Designing a minibinder for a Streptomyces NTF2 family protein

The target is a nuclear transport factor 2 (NTF2) family protein from Streptomyces, or possibly one domain of it.

Target sequence: MASDQAAQLSLEKAWPADLPAHDEHELLTAGRALLRADATGVGRAQWPGLFPDAGQAVAPAFSTARFRVQAAIARRDGSPDKAVVHLVWAGTDRGGTFTDLRITEWHFKRTASQRGASTWTPQPRT

Starting binder, 66 residues: SKKKRMKKMIKSMKKVLKEFAKENGLEDDFKEFEKAFKKAKDSEPKAIKTYLKGMLKLAEKAEKNS

In silico complex, binder last:
Amino acid sequence: MASDQAAQLSLEKAWPADLPAHDEHELLTAGRALLRADATGVGRAQWPGLFPDAGQAVAPAFSTARFRVQAAIARRDGSPDKAVVHLVWAGTDRGGTFTDLRITEWHFKRTASQRGASTWTPQPRT
Amino acid sequence: SKKKRMKKMIKSMKKVLKEFAKENGLEDDFKEFEKAFKKAKDSEPKAIKTYLKGMLKLAEKAEKNS
């Protein structure tokens, strides 16, 4: 737990915030949920375009019981319409092996939504 | 560009890590991480992992020496 705080502060120091607080909050919220869905399977139905094989019998690699996000930052990705969320996380896989300081990133594009407002849309991984 | 962003990010991480090491008398320990950053120049996840491992290790050692 103390190492999680240290990781968060260390990331913020080296890579200062460069997004409005509202955008940062939206991106961090989505990024945390995407990571949980990808790693544990929980919530994958929220993004059928990113998890198109929801009907496959392949079990998720990590359990929810030992899954933890240690730190997260959201930053611009080279333009005002692109962002990246970096997550530092820990988990125990289905074989019982615990690892920490795992790094996952999610790329987002700002797209227009209804009524002309914009939103951050996660992009498929390559 | 991604390459330009990576260079800026790694430069900042190295600066922060070096300053922390200097403040705590761990400059020799920092040199080991400098080489690791060269190997991480094309991978944001690897660069971030290198940085975090470096900061956590130096912080642990600094506490031990206090």

The site combines a target helix bearing A7, S10, L11, K13 and A14 with strand residues H86, V88 and I103 and loop residues W15 and L101. The binder covers this largely nonpolar surface with helices 1 and 3. All structures and binding effects described here come from computational prediction, not laboratory measurement. Each mutant is made from, and compared with, the best design so far, called the incumbent.

1. In binder helix 3, L52 rests on target A7, L11 and V88, and L56 on target L101. Does L52M with L56V cost any binding? Result: Yes, much predicted binding is lost. M52 gives up target A7, and V56 only grazes L101. Looser packing probably outweighs the contacts gained elsewhere.

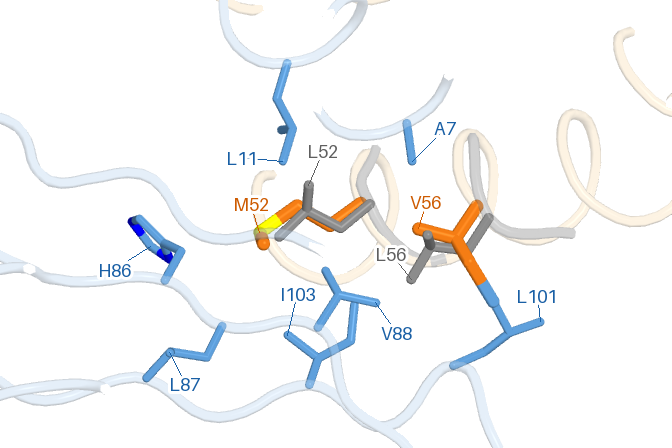
L52M and L56V near target A7, L11, V88 and L101, with the old binder overlaid on the new pose (old side chains gray, new ones orange, target residues blue). Throughout, dashed lines are the polar contacts of just the one model drawn; the text goes by what most predictions agree on, which may be fewer bonds.

2. Binder S12, in helix 1, hydrogen-bonds to the backbone of target A14, while L52 meets target A7, L11 and V88. Consider S12Y with L52W. Does the pair raise, lower or preserve binding? Result: It sharply lowers predicted binding. No reliable bound arrangement emerges, perhaps because one or both aromatic rings lack room.

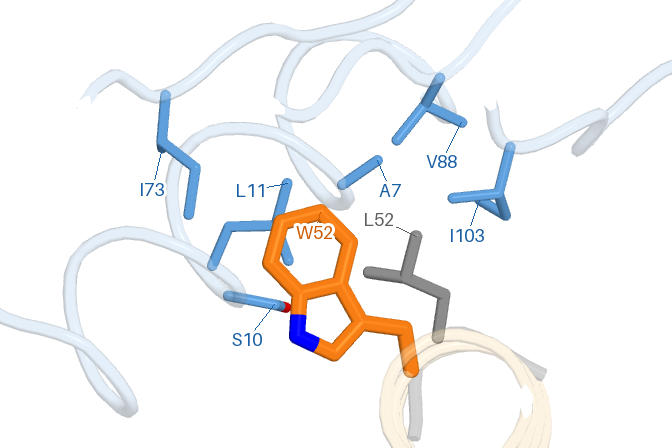
L52W overlaid on the earlier pose, near target A7, L11 and V88.

3. Binder V16 lies against target K13 and A14. Binder Y51 touches target S10 and A14 and hydrogen-bonds to the S10 backbone. What do V16Q and Y51W do to affinity? Result: They greatly reduce predicted affinity. The binder cannot be placed with confidence. A polar glutamine and a larger ring may fit poorly against the target helix.

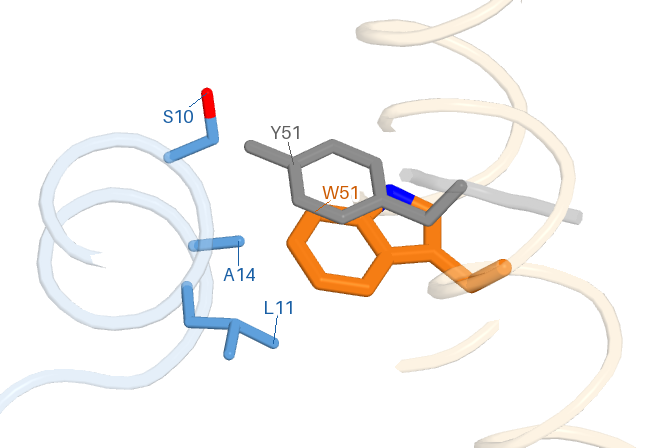
Y51W beside target S10, L11 and A14.

4. In binder helix 1, M9 leans on target W15, and M13 just brushes target A14 and W15. Does the M9V, M13I mutant bind more tightly or more loosely than the incumbent? Result: Far more loosely, by prediction. Its placement is uncertain. Shorter, branched side chains may lack methionine's flexible reach toward the tryptophan.

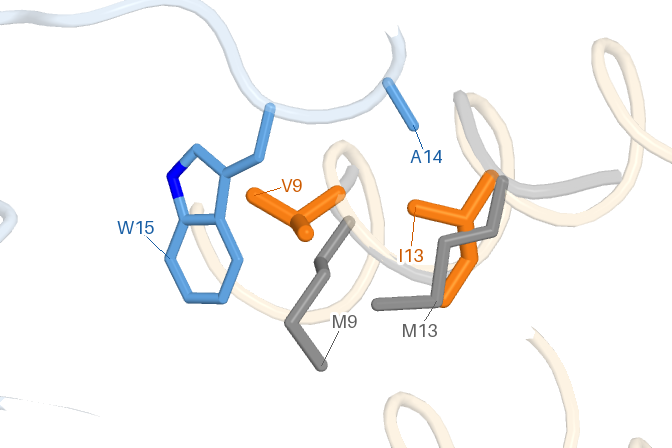
M9V and M13I beside target A14 and W15.

5. Binder I48 nestles among target W15, H86 and I103, and K53 lies on target L101. Do I48D and K53L cost any binding? Result: Yes, the predicted loss is large. No dependable complex forms in the model. Burying a charged aspartate in a mostly nonpolar patch is a likely cause, though K53L is not tested alone.

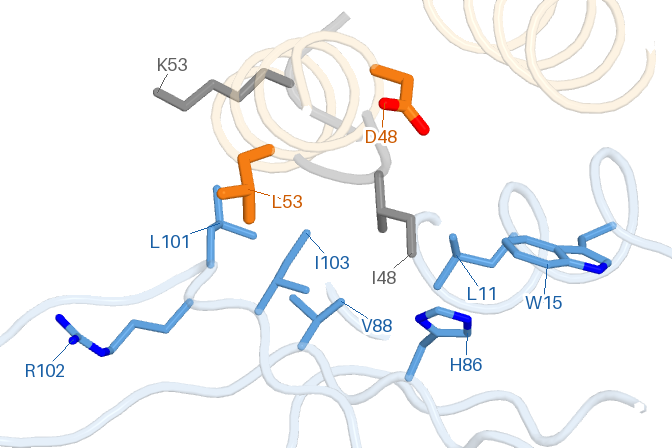
I48D and K53L near target W15, H86, L101 and I103.

6. Binder K49 scarcely reaches target L101 and I103, while Y51 contacts target A14 and S10, bonding to the latter's backbone. Consider K49R with Y51F. Is binding raised, lowered or preserved? Result: Predicted binding is raised, and this mutant becomes the incumbent. R49 hydrogen-bonds to the target L101 backbone and lies along I103. F51 loses the hydrogen bond but covers target L11 as well as S10 and A14. Arginine's reach, a better seated ring, or both may explain the gain.

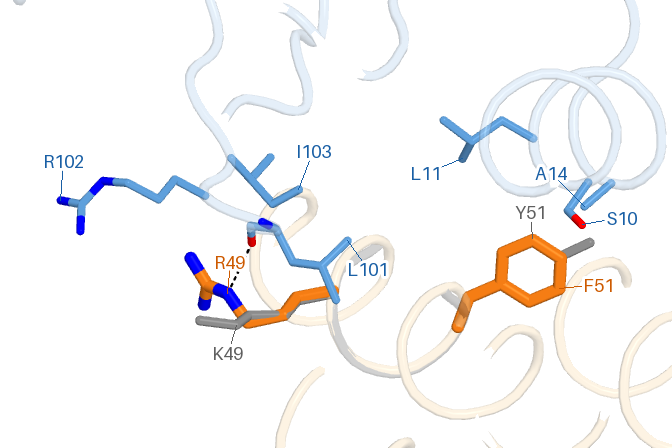
K49R and Y51F with target S10, L11, A14, L101 and I103.

7. Binder E44 touches target H86 near the like-charged E105, and R49 holds target L101 and I103. What do E44N and R49V do to affinity? Result: They reduce computed affinity severely. N44 makes no lasting contact, and V49 keeps only target I103. The binder shifts, and its R5 loses a salt bridge to target D77. The lost contacts seem to outweigh any relief of charge repulsion.

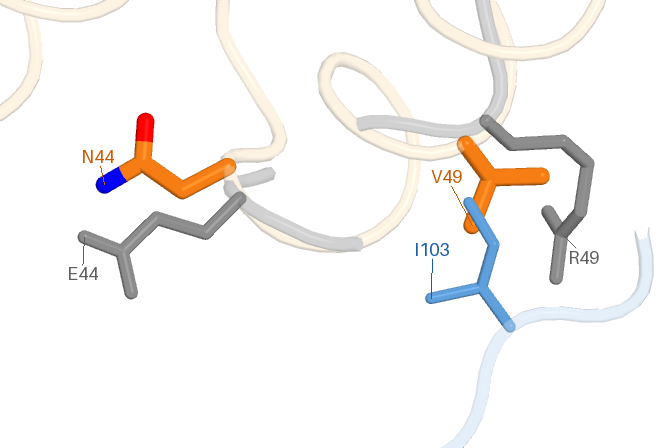
E44N and R49V with target I103, the old binder overlaid on the new pose.

8. Binder I48 sits in the patch around target W15 and H86, and R49 bonds to the target L101 backbone. Does the I48A, R49F mutant bind more tightly or more loosely? Result: Much more loosely in the prediction, with no trustworthy pose. Alanine probably leaves a hollow, and a phenylalanine side chain cannot supply arginine's hydrogen bond.

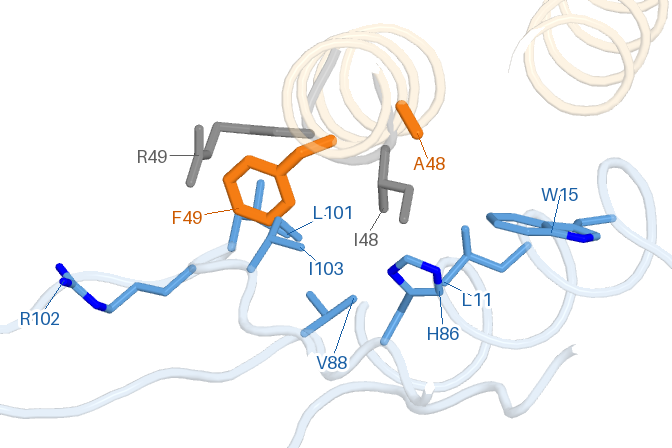
I48A and R49F overlaid on the earlier pose, near target W15, H86, L101 and I103.

9. Binder R5 forms a salt bridge with target D77, and F51 covers target S10, L11 and A14. Do R5N and F51I cost any binding? Result: Yes, predicted binding falls steeply. The pose is unresolved. Asparagine lacks the charge for the bridge, and isoleucine may not replace the ring's broad face.

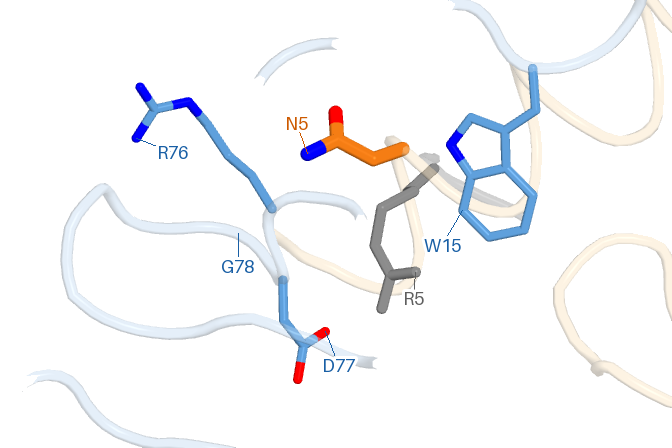
R5N overlaid on the earlier pose, near target W15, R76, D77 and G78.

10. In binder helix 3, M55 touches target S10, and E60 has no stable partner on the target. Consider M55I with E60D. Does binding rise, fall or hold? Result: Predicted binding rises, giving a new incumbent. I55 still touches target S10, and D60 remains unengaged. Binder K53 gains contact with target L101, while L52 loses target L11. These contacts do not clearly explain the improvement.

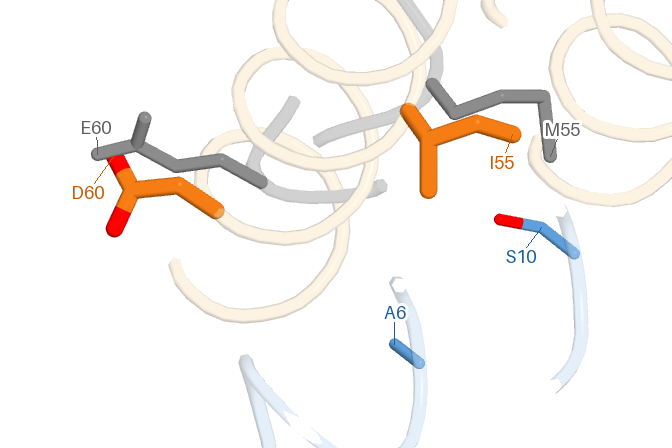
M55I and E60D with target A6 and S10.

11. Binder I48 now meets target L11, W15, H86 and I103, and F51 meets target S10, L11 and A14. What do I48G and F51V do to affinity? Result: They cut expected affinity drastically. No convincing complex appears. Both changes remove nonpolar bulk from the middle of the interface, and glycine may also weaken helix 3.

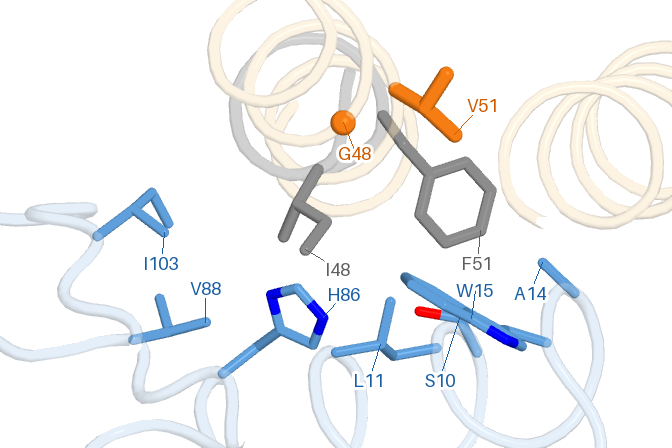
I48G and F51V overlaid on the earlier pose, near target L11, A14, W15 and H86.

12. Binder E19 only skims target K13, while R49 bonds to the target L101 backbone and touches I103. Does the E19D, R49I mutant bind more tightly or more loosely? Result: Neither; it is predicted to bind about as well, so the incumbent stays. D19 has no steady contact. I49 trades the hydrogen bond for packing across target V88, L101 and I103, and binder E44 gains a hydrogen bond to target H86. These gains may offset the losses, which include contacts from binder P45 and L52.

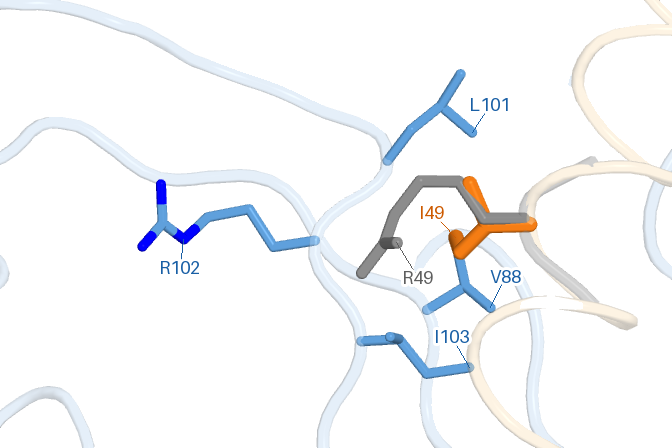
R49I beside target V88, L101 and I103.

13. Binder M9 rests on target W15, and P45 on target I103 and E105. Is there a binding cost to M9W with P45M? Result: Yes, a heavy predicted cost. The binder finds no clear position. Either larger side chain could crowd the interface.

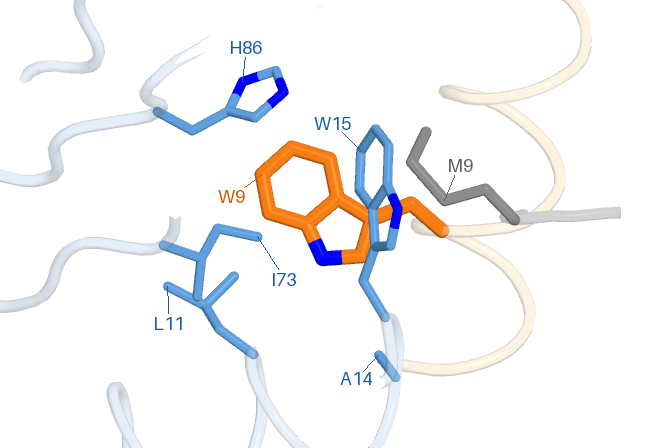
M9W near target L11, A14, W15 and H86.

14. Binder I48 fills the space by target L11, W15, H86 and I103, and I55 touches target S10. Consider I48H with I55S. Does the pair raise, lower or preserve binding? Result: It greatly lowers modelled binding, leaving the pose in doubt. Polar groups probably substitute poorly for isoleucine's packing. Every mutant replacing I48 has fared badly, although each carries a second change.

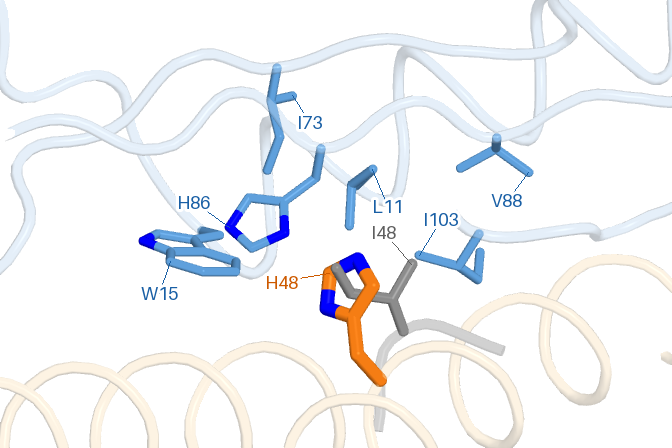
I48H overlaid on the earlier pose, among target L11, W15, H86 and I103.

15. Binder L52 contacts target A7, V88 and L101, and L56 contacts target S3 and L101. What do L52V and L56K do to affinity? Result: They raise predicted affinity, and both are carried forward. V52 keeps only target V88. K56 stretches across target S3, A7 and L101, hydrogen-bonds to S3 and forms a salt bridge with D4, despite the positive target R68 nearby. Binder V16 and F20 gain packing on the target helix, while the salt bridge from binder R5 disappears. Lysine plausibly suits this rim by combining a nonpolar stem with a charged tip, and the smaller valine may let the binder settle.

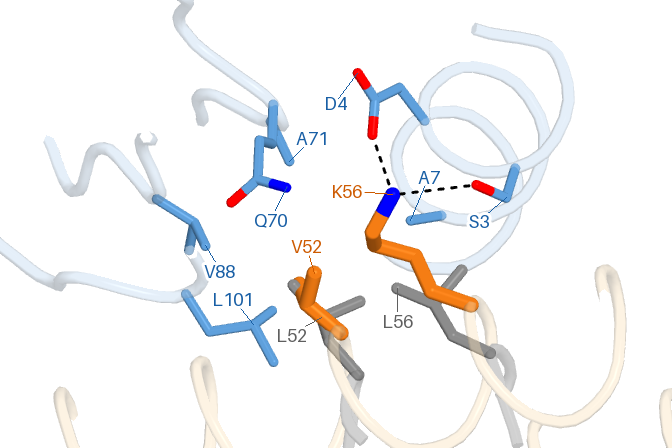
L52V and L56K with target S3, D4, A7, V88 and L101.

16. Binder F51 covers target S10, L11 and A14, and I55 now spans target A6, A7 and S10. Does the F51Y, I55L mutant bind more tightly or more loosely? Result: Far more loosely, as computed. Y51 keeps the ring contacts and regains the hydrogen bond to the target S10 backbone, but L55 hardly reaches S10. Binder V16 and F20 also lose contacts on the target helix. The added bond apparently cannot repay the lost packing.

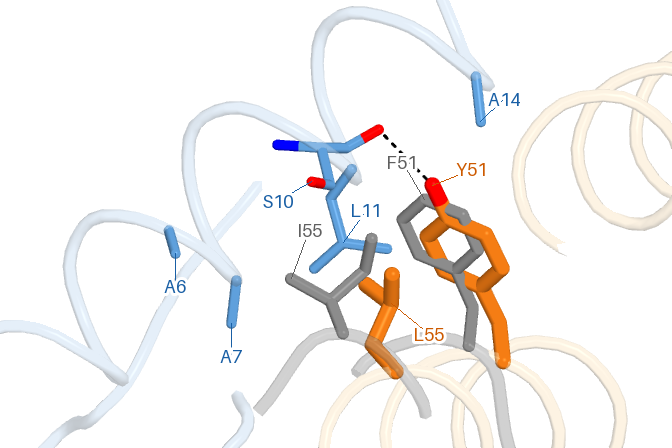
F51Y and I55L along target A6, A7, S10, L11 and A14.

17. Binder P45 sits against target H86 and I103, and D60 now hydrogen-bonds to target S3. Do P45L and D60T cost any binding? Result: Yes, predicted binding drops. L45 retains only target I103, T60 loses the hydrogen bond, and binder I48 parts from target L11. A weaker hold at both ends of the helix 3 contact face may be responsible.

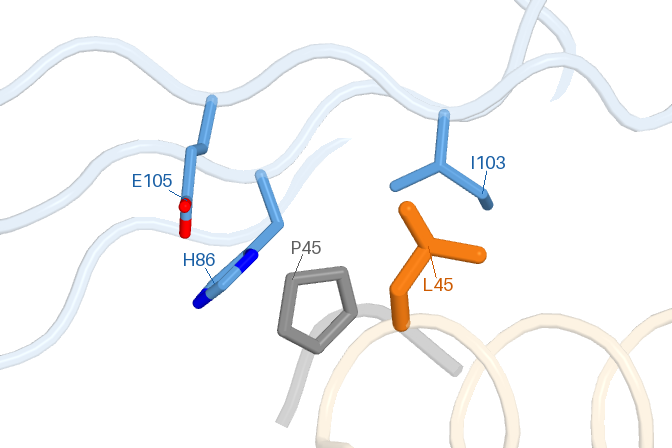
P45L beside target H86, I103 and E105.

The best design overall is mutant 15, which carries K49R, Y51F, L52V, M55I, L56K and E60D. It is predicted to bind far better than the starting binder, with a confidently modelled interface.

Final sequence: SKKKRMKKMIKSMKKVLKEFAKENGLEDDFKEFEKAFKKAKDSEPKAIRTFVKGIKKLADKAEKNS

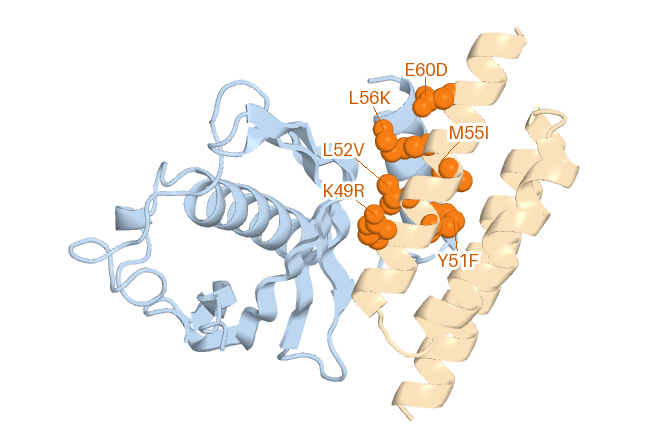
The final complex, with the target pale blue, the binder pale orange and side chains that differ from the start as orange spheres.

The predictions favor a nonpolar center on binder helix 3: I48 against target L11, W15 and H86, the F51 ring over target S10, L11 and A14, a compact V52 on target V88, and a branched I55 on target A6, A7 and S10. Binder P45 adds a close fit to target H86 and I103. From helix 1, a flexible M9 reaches target W15, while a small S12 and nonpolar V16 meet the target helix.

Around that center, they favor polar side chains with partners: binder E44 with target H86, K56 with target S3 and D4, and D60 with target S3. Binder position 49 suits arginine bonded to the target L101 backbone, though isoleucine packing there appears comparable.

They disfavor small or polar residues at binder position 48, large aromatics at 9, 12 and 52, loss or enlargement of the ring at 51, and serine or leucine at 55. Because every change comes paired with another, these preferences for single positions remain inferences.